Editing a minibinder against a bacterial pleckstrin homology domain protein

An arginine rises from a strand in the middle of the site on this target, a pleckstrin homology domain-containing protein from the Terrabacteria group of bacteria. Around it lie loops bearing tyrosine, methionine and valine, and a helical surface that mixes hydrophobic and charged side chains. The binder is an 89-residue helical miniprotein that meets the site with its first two helices. All structures and outcomes here are computed, and experiments might tell a different story.

Target sequence: MAKFEADLTGNLDHFKKYLKNEILNGSVSASFEDEHEEEINGVRCCTMVYERYSYMGGNRVSLNVTILEYEGELRLTAITSGGSQAMFFKLNTFGEEAFLEKLEEAVKAYKCRHTRMISG

Starting binder: MTNPERGPAFAARSIPAMLRALDLKAEAFARGDEEGAALAKEALDLMEEIDDLLVLYDRRPSDRIVRRIRSKLEREEALVDEADRRSGN

The two are predicted to dock like this:
């Protein structure tokens, strides 16, 4: 299981749409499984679940993304998990980290592009 | 139709290269060899690309996918060998 956390500024609906596109285009087998949204006292919370299949790992890897938005501030937490057997532990761990890395790169690119736009 | 003998054979080559690349990346970081670490990272990225191609191949075999897998495997192995040479004397 691996975790990534990020803080950024932006619009939740815009960032969510961007992120969904990047995740689904980042892997041949990536799929959008479910989502949930709530708003409590001006804080919006979005949870999305994605999955991909790893041929070499012989398993599915899930990616759970939670994004909080309050007054233009976004807080993201992403957690990956896959099924594993002891004999393939290293391969499963790599698959979890590789799926998460795709999301990390997408978030970094977004921050770079939209921080310049917002600050300008 | 799938050809399970080809898929497992490709995986059997890529998995050892990936395991070696993980070790080489960690060793390169420990000794401050940024170029060695980058070579190992590129090999790991190729392993991920091969994995996606294997998913495609398993669903619909084609000679084009086989050629893409072979090309990436050869490069993955070459990157691992180069990173290994940097770790040796």
């Amino acid at each position: 299981m691996a975790k990534f956390e990020a803080d950024l500024t932006g619009n939740l609906d815009h960032f969510k749409k961007y992120l969904k596109n990047e995740i689904l285009n980042g892997s041949v087998s990536a799929s959008f499984e479910d989502e949930h949204e709530e708003e409590i006292n001006g804080v919006r919370c979005c949870t999305m679940v994605y999955e991909r299949y790893s041929y070499m790992g012989g398993n599915r890897v899930s990616l759970n993304v939670t994004i909080l938005e309050y007054e233009g501030e976004l807080r993201l937490t992403a957690i990956t998990s896959g099924g594993s057997q002891a004999m393939f532990f290293k391969l499963n761990t790599f698959g979890e980290e590789a799926f998460l890395e795709k999301l990390e790169e997408a978030v970094k690119a977004y921050k770079c592009r939209h921080t310049r736009m917002i600050s300008g | 139709m799938t050809n399970p003998e080809r898929g497992p054979a490709f995986a059997a080559r890529s998995i050892p290269a990936m395991l070696r690349a993980l070790d080489l990346k960690a060793e390169a970081f420990a000794r401050g060899d940024e170029e060695g670490a980058a070579l190992a990272k590129e090999a790991l990225d190729l392993m991920e690309e091969i994995d996606d191609l294997l998913v495609l191949y398993d669903r619909r075999p084609s000679d084009r996918i086989v050629r893409r897998i072979r090309s990436k495997l050869e490069r993955e192995e070459a990157l691992v060998d180069e990173a290994d040479r940097r770790s040796g004397n």

Each round edits the incumbent, the best design so far, and is judged against it. Both chains have interface residues numbered in the fifties, so it matters which chain is meant; edits are always in the binder.

1. D51→M scores far below the incumbent, which is still the starting design. In the middle of binder helix 2, D51 forms a salt bridge with the target's R52, hydrogen bonds to S54 and to the backbone of Y55 and M56, and rests against that same stretch. With methionine, no reliable binding arrangement emerges. The likely reason is that a carboxylate can pair with the arginine while accepting hydrogen bonds from the loop, and an uncharged, greasy side chain cannot take over that job.

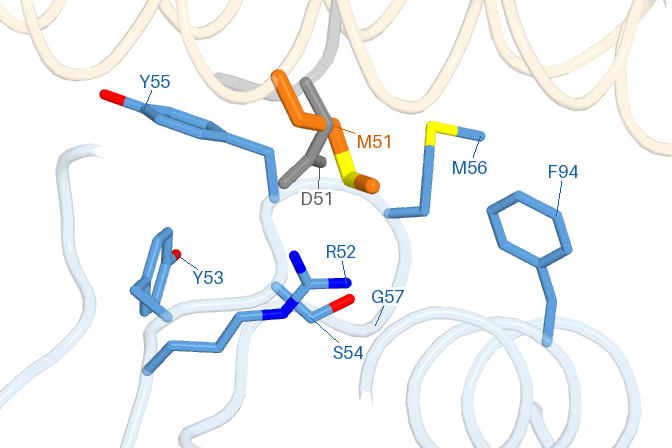
D51→M beside target R52, S54, Y55 and M56, with the old side chain in gray, the new one in orange and target residues in blue. In every panel, a dashed line is a polar contact in that particular model; the text counts only contacts that most of the models share.

2. L19→F ranks about level with the incumbent and is not kept. This helix 1 leucine lies against the target's K90, and the phenylalanine does the same. A lysine's long aliphatic stem can support either side chain, and the larger ring finds no additional partner.

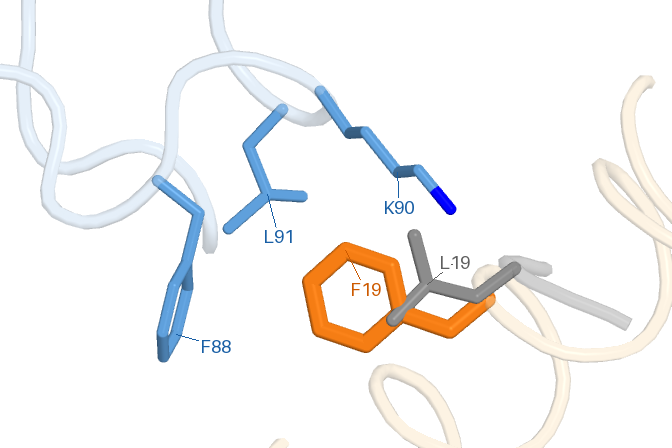
L19→F with target F88, K90 and L91.

3. I15→V + D23→A + D51→L is a much poorer predicted binder, and its placement on the target is uncertain. In the incumbent, I15 on helix 1 touches the target's M56 and L91, while D23 pairs with K90. The edits shorten the first, remove the charge of the second and again make position 51 hydrophobic. Round 1 suggests that losing D51 could be enough, though the separate effects cannot be untangled.

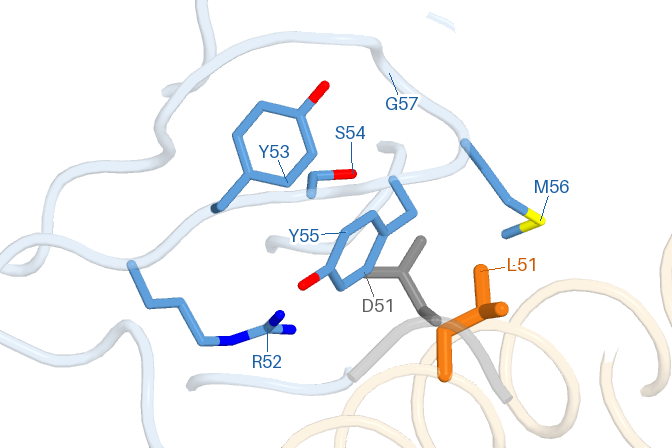
D51→L with target R52, S54, Y55 and M56.

4. M47→L leaves predicted binding essentially unchanged, so the incumbent stays. M47, on helix 2, reaches both M56 and F94 of the target, whereas leucine only grazes M56. Nearby, binder A11 gains contact with target Y55 and binder M18 with M56, but binder I50 and L54 lose M56, and D51 loses its hydrogen bond to target S54. These shifts may roughly cancel.

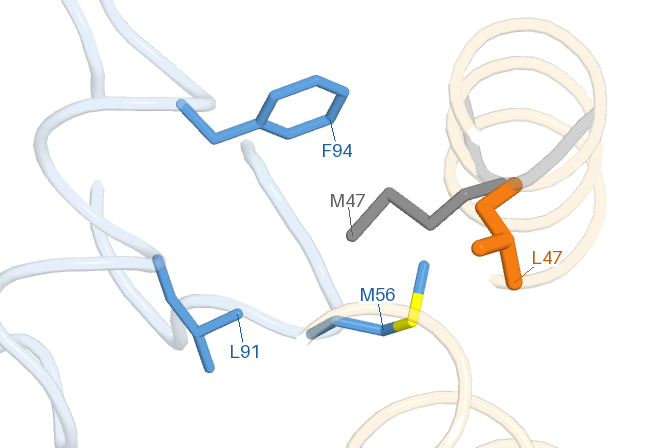
M47→L with target M56, L91 and F94.

5. K41→R scores on a par with the incumbent and is set aside. The helix 2 lysine forms a salt bridge with the target's E101; arginine keeps the charge but settles on no partner. Binder D52 also loses its hydrogen bond to target S27. Neither interaction seems to count for much alone, as is common for polar contacts that compete with water.

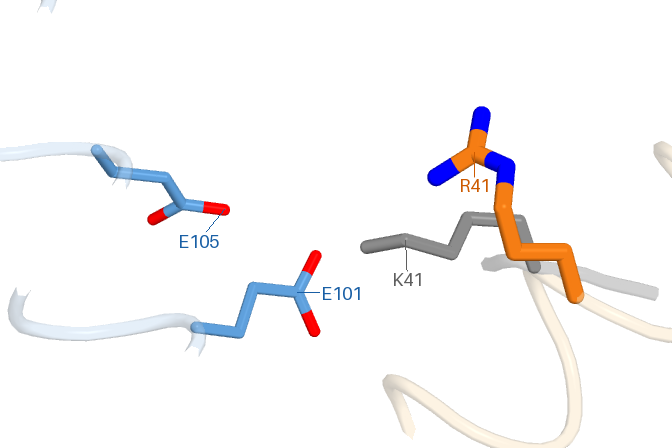
K41→R with target E101 and E105.

6. D51→H brings a large predicted loss, with no dependable model of the complex. Histidine can hydrogen bond, but it is bulkier than aspartate and offers the target's R52 no negative charge. Polarity alone is evidently not enough: the pocket beside target S54, Y55 and M56 appears to suit a compact acid.

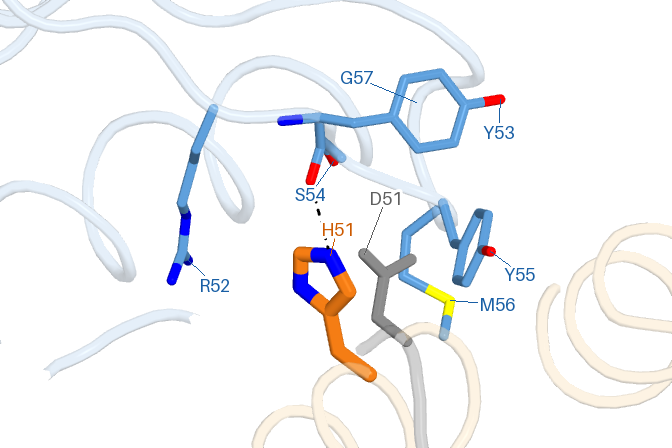
D51→H with target R52, S54, Y55 and M56.

7. D23→E makes no appreciable difference to the ranking and is dropped. Lengthening this helix 1 acid by one methylene gives up its salt bridge to the target's K90, and nothing steady replaces it. That pairing looks dispensable, which makes D23→A a less likely culprit in round 3.

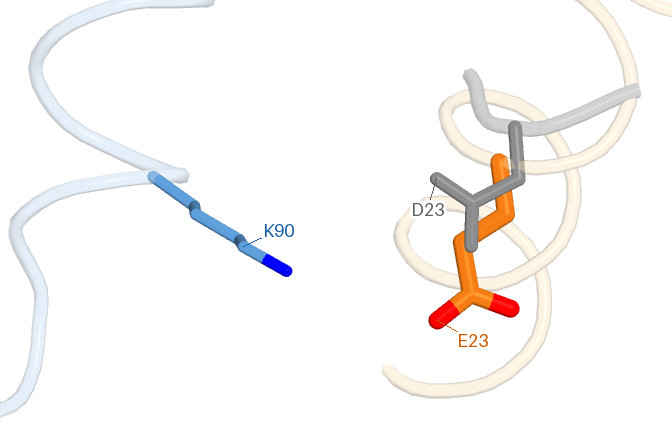
D23→E with target K90.

8. I15→T + E48→R + L54→I ranks far worse, and the binder cannot be placed with confidence. Threonine brings a hydroxyl to where I15 meets the target's M56 and L91. On helix 2, arginine reverses the charge of E48, a partner of target R52, and isoleucine reshapes the side chain lying on target Y55 and M56. Any of these could hurt, and this round cannot apportion the blame.

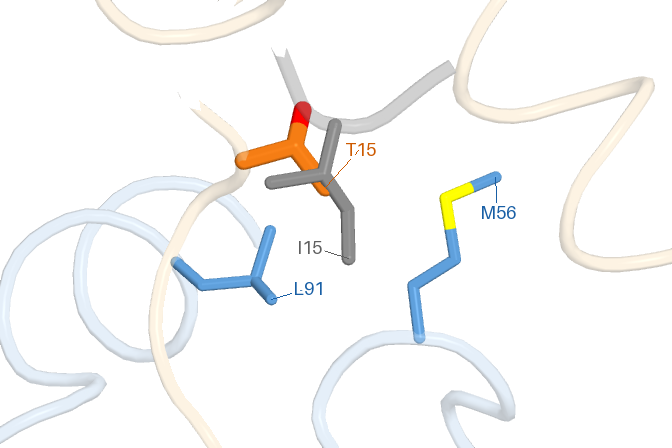
I15→T with target M56 and L91, the variant superimposed on the earlier design's pose.

9. E48→R alone is predicted to diminish binding, though less severely. The glutamate pairs with the target's R52 and lies across F94 and A98. Arginine keeps those nonpolar contacts and forms a salt bridge to target E101 instead, while binder V55 picks up target Y55. Positive charge near R52 plausibly costs more than the new pairing returns. The milder outcome implies that the other edits in round 8 added to the damage.

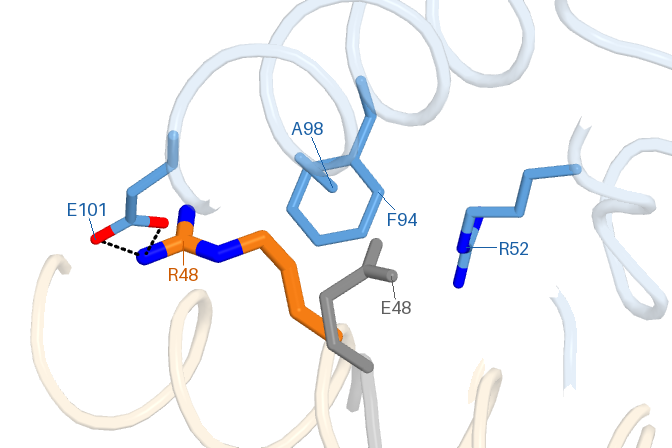
E48→R with target R52, F94, A98 and E101.

10. L54→F scores far below the incumbent. The binder's L54, a turn along from D51, nestles against the target's Y55 and M56; with phenylalanine, the prediction yields no trustworthy pose. Both side chains are hydrophobic, so shape is the probable issue, with a rigid ring perhaps crowding the loop that D51 holds.

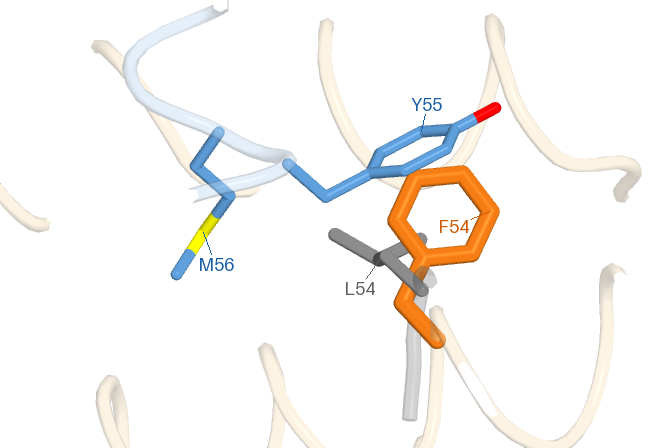
L54→F with target Y55 and M56.

11. E48→V is neither a predicted gain nor a loss, and is not adopted. Valine keeps contact with the target's F94 but gives up A98 and the salt bridge to R52, while binder V55 gains target S29. The acid at 48 therefore seems optional, perhaps because binder D51 and D52 already pair with R52. This also suggests that round 9 suffered more from adding arginine than from removing glutamate.

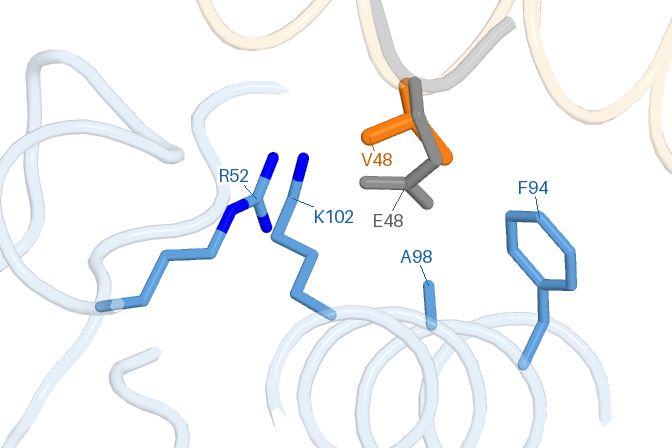
E48→V with target R52, F94, A98 and K102.

12. L54→V is predicted to diminish binding sharply, again leaving the docking unresolved. Valine is shorter than leucine and branches next to the backbone, so it may fail to span the target's Y55 and M56; it is also a poorer helix former. With both a larger and a smaller residue faring badly, this position appears to need a close fit.

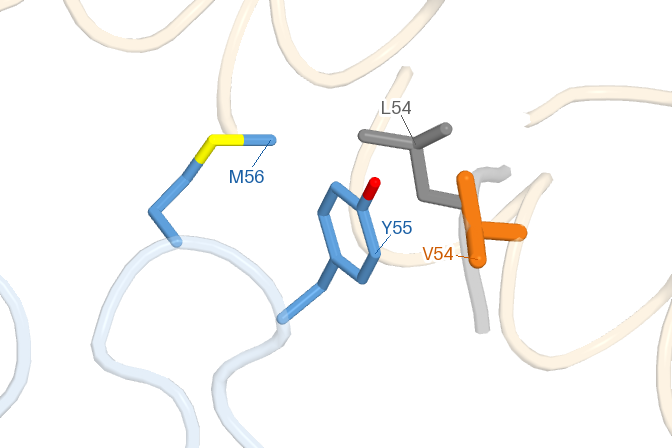
L54→V with target Y55 and M56.

13. L56→I ranks alongside the incumbent, which stays. Leucine and isoleucine both rest on the target's V28 from this late position in helix 2. That loop contact seems indifferent to where the side chain branches.

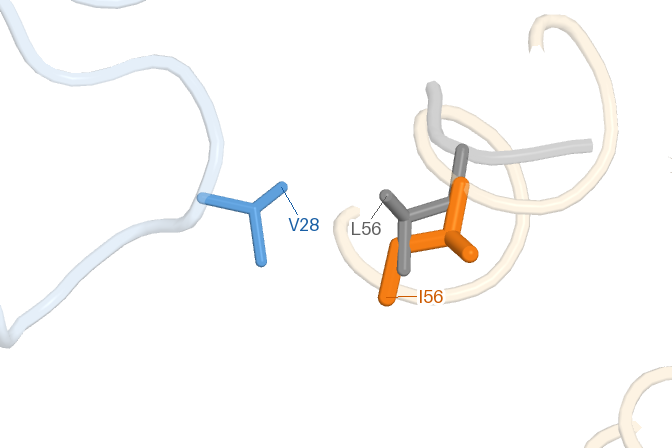
L56→I with target V28.

14. E48→Y is a predicted gain and becomes the incumbent. Tyrosine trades the salt bridge with the target's R52 for hydrogen bonds to it, one involving backbone, and lies against R52, F94, A98 and K102. A broad ring with a polar tip suits this mixed surface. It probably covers area that valine cannot reach, without the charge penalty inferred for arginine.

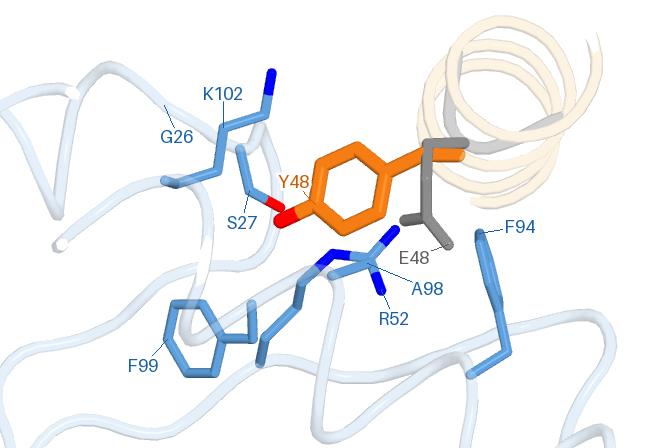
E48→Y with target R52, F94, A98, F99 and K102.

15. M47→A, made with Y48 in place, scores above the incumbent and is carried forward. Alanine still touches the target's F94 but no longer reaches M56. Elsewhere, binder A11 meets target Y55, and binder K41 and D45 form salt bridges with target E105 and K102 respectively, while Y48 loses its backbone hydrogen bond to R52. A small, helix-favoring residue may let the binder seat itself better, an adjustment that leucine, tried before Y48 arrived, may have been too bulky to allow.

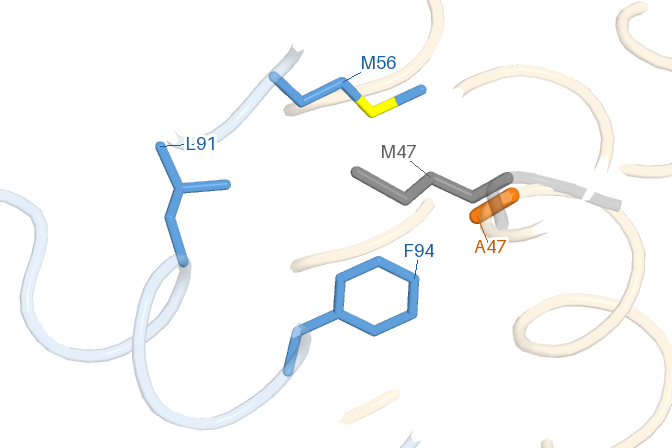
M47→A with target M56, L91 and F94.

16. A26→T has no real effect on predicted binding and is left behind. Neither alanine nor threonine at this helix 1 position makes a lasting contact with the target, so the added hydroxyl and methyl have little to act on.

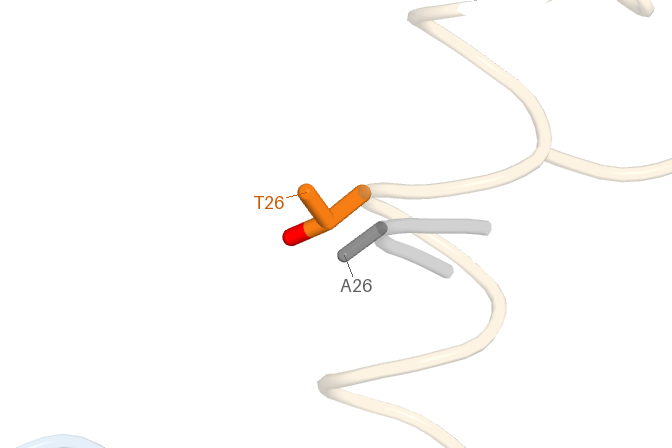
A26→T, with no target residue near enough to be drawn.

17. P8→R + M18→V + G88→R gives a better predicted binder, and all three edits pass into the new incumbent. On helix 1, position 8 only brushes the target's Y55 before and after, and valine at 18 keeps the methionine's contact with target F94. Position 88, on helix 3, stays clear of the target. The contact gained is between binder L19 and target L91. So little changes at the interface that the improvement is not well explained, and no single edit can claim it.

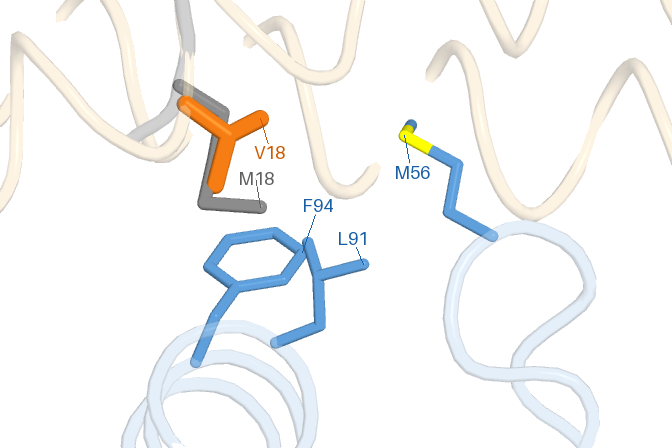
M18→V with target M56, L91 and F94.

18. K25→D + L54→V + D58→A brings a large predicted loss, so the incumbent stands. Binder K25, on helix 1, gives up a faint contact with the target's E101, and alanine at 58 on helix 2 loses target Y55. Valine at 54 still touches Y55 but misses M56. Binder L22 gains target F94, yet the K41 and D45 salt bridges to target E105 and K102 disappear, as does binder L56's contact with V28. Round 12 makes L54→V the leading suspect, though the other edits may contribute.

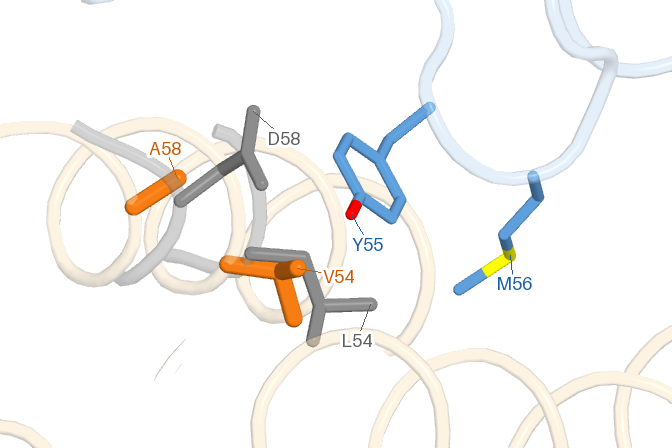
L54→V and D58→A with target Y55 and M56.

The best design overall is the one from round 17, carrying P8→R + M18→V + M47→A + E48→Y + G88→R. It ranks far better than the start, and its interface is predicted with confidence.

Final binder: MTNPERGRAFAARSIPAVLRALDLKAEAFARGDEEGAALAKEALDLAYEIDDLLVLYDRRPSDRIVRRIRSKLEREEALVDEADRRSRN

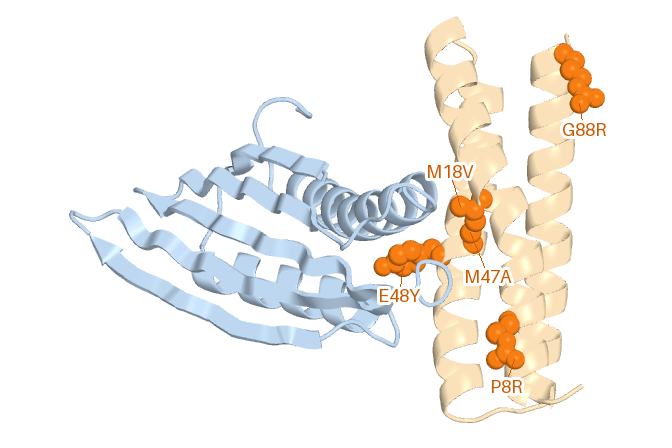
The final complex, with the target in pale blue, the binder in pale orange and side chains that differ from the start as orange spheres.

Above all, the predictions favor aspartate at binder position 51, pairing with the target's R52 and hydrogen bonding to S54 and the Y55–M56 backbone, together with leucine at 54, fitted against that same loop. They favor tyrosine at 48, which in the final model hydrogen bonds to target R52 and lies on A98, F99 and K102, and a small alanine beside it at 47, facing target F94.

Around this core, binder I15, V18 and L44 cover the hydrophobic patch of target M56, L91 and F94, and binder D52 engages target R52, S27 and V28, although none of these positions was varied alone. Binder positions 19 and 56 accept the alternative hydrophobic residues tried, and the starting salt bridges from 23 and 41 appear expendable. What the predictions disfavor is a hydrophobic residue or histidine at 51, a ring or a shorter branched side chain at 54, and arginine at 48, next to the target's own.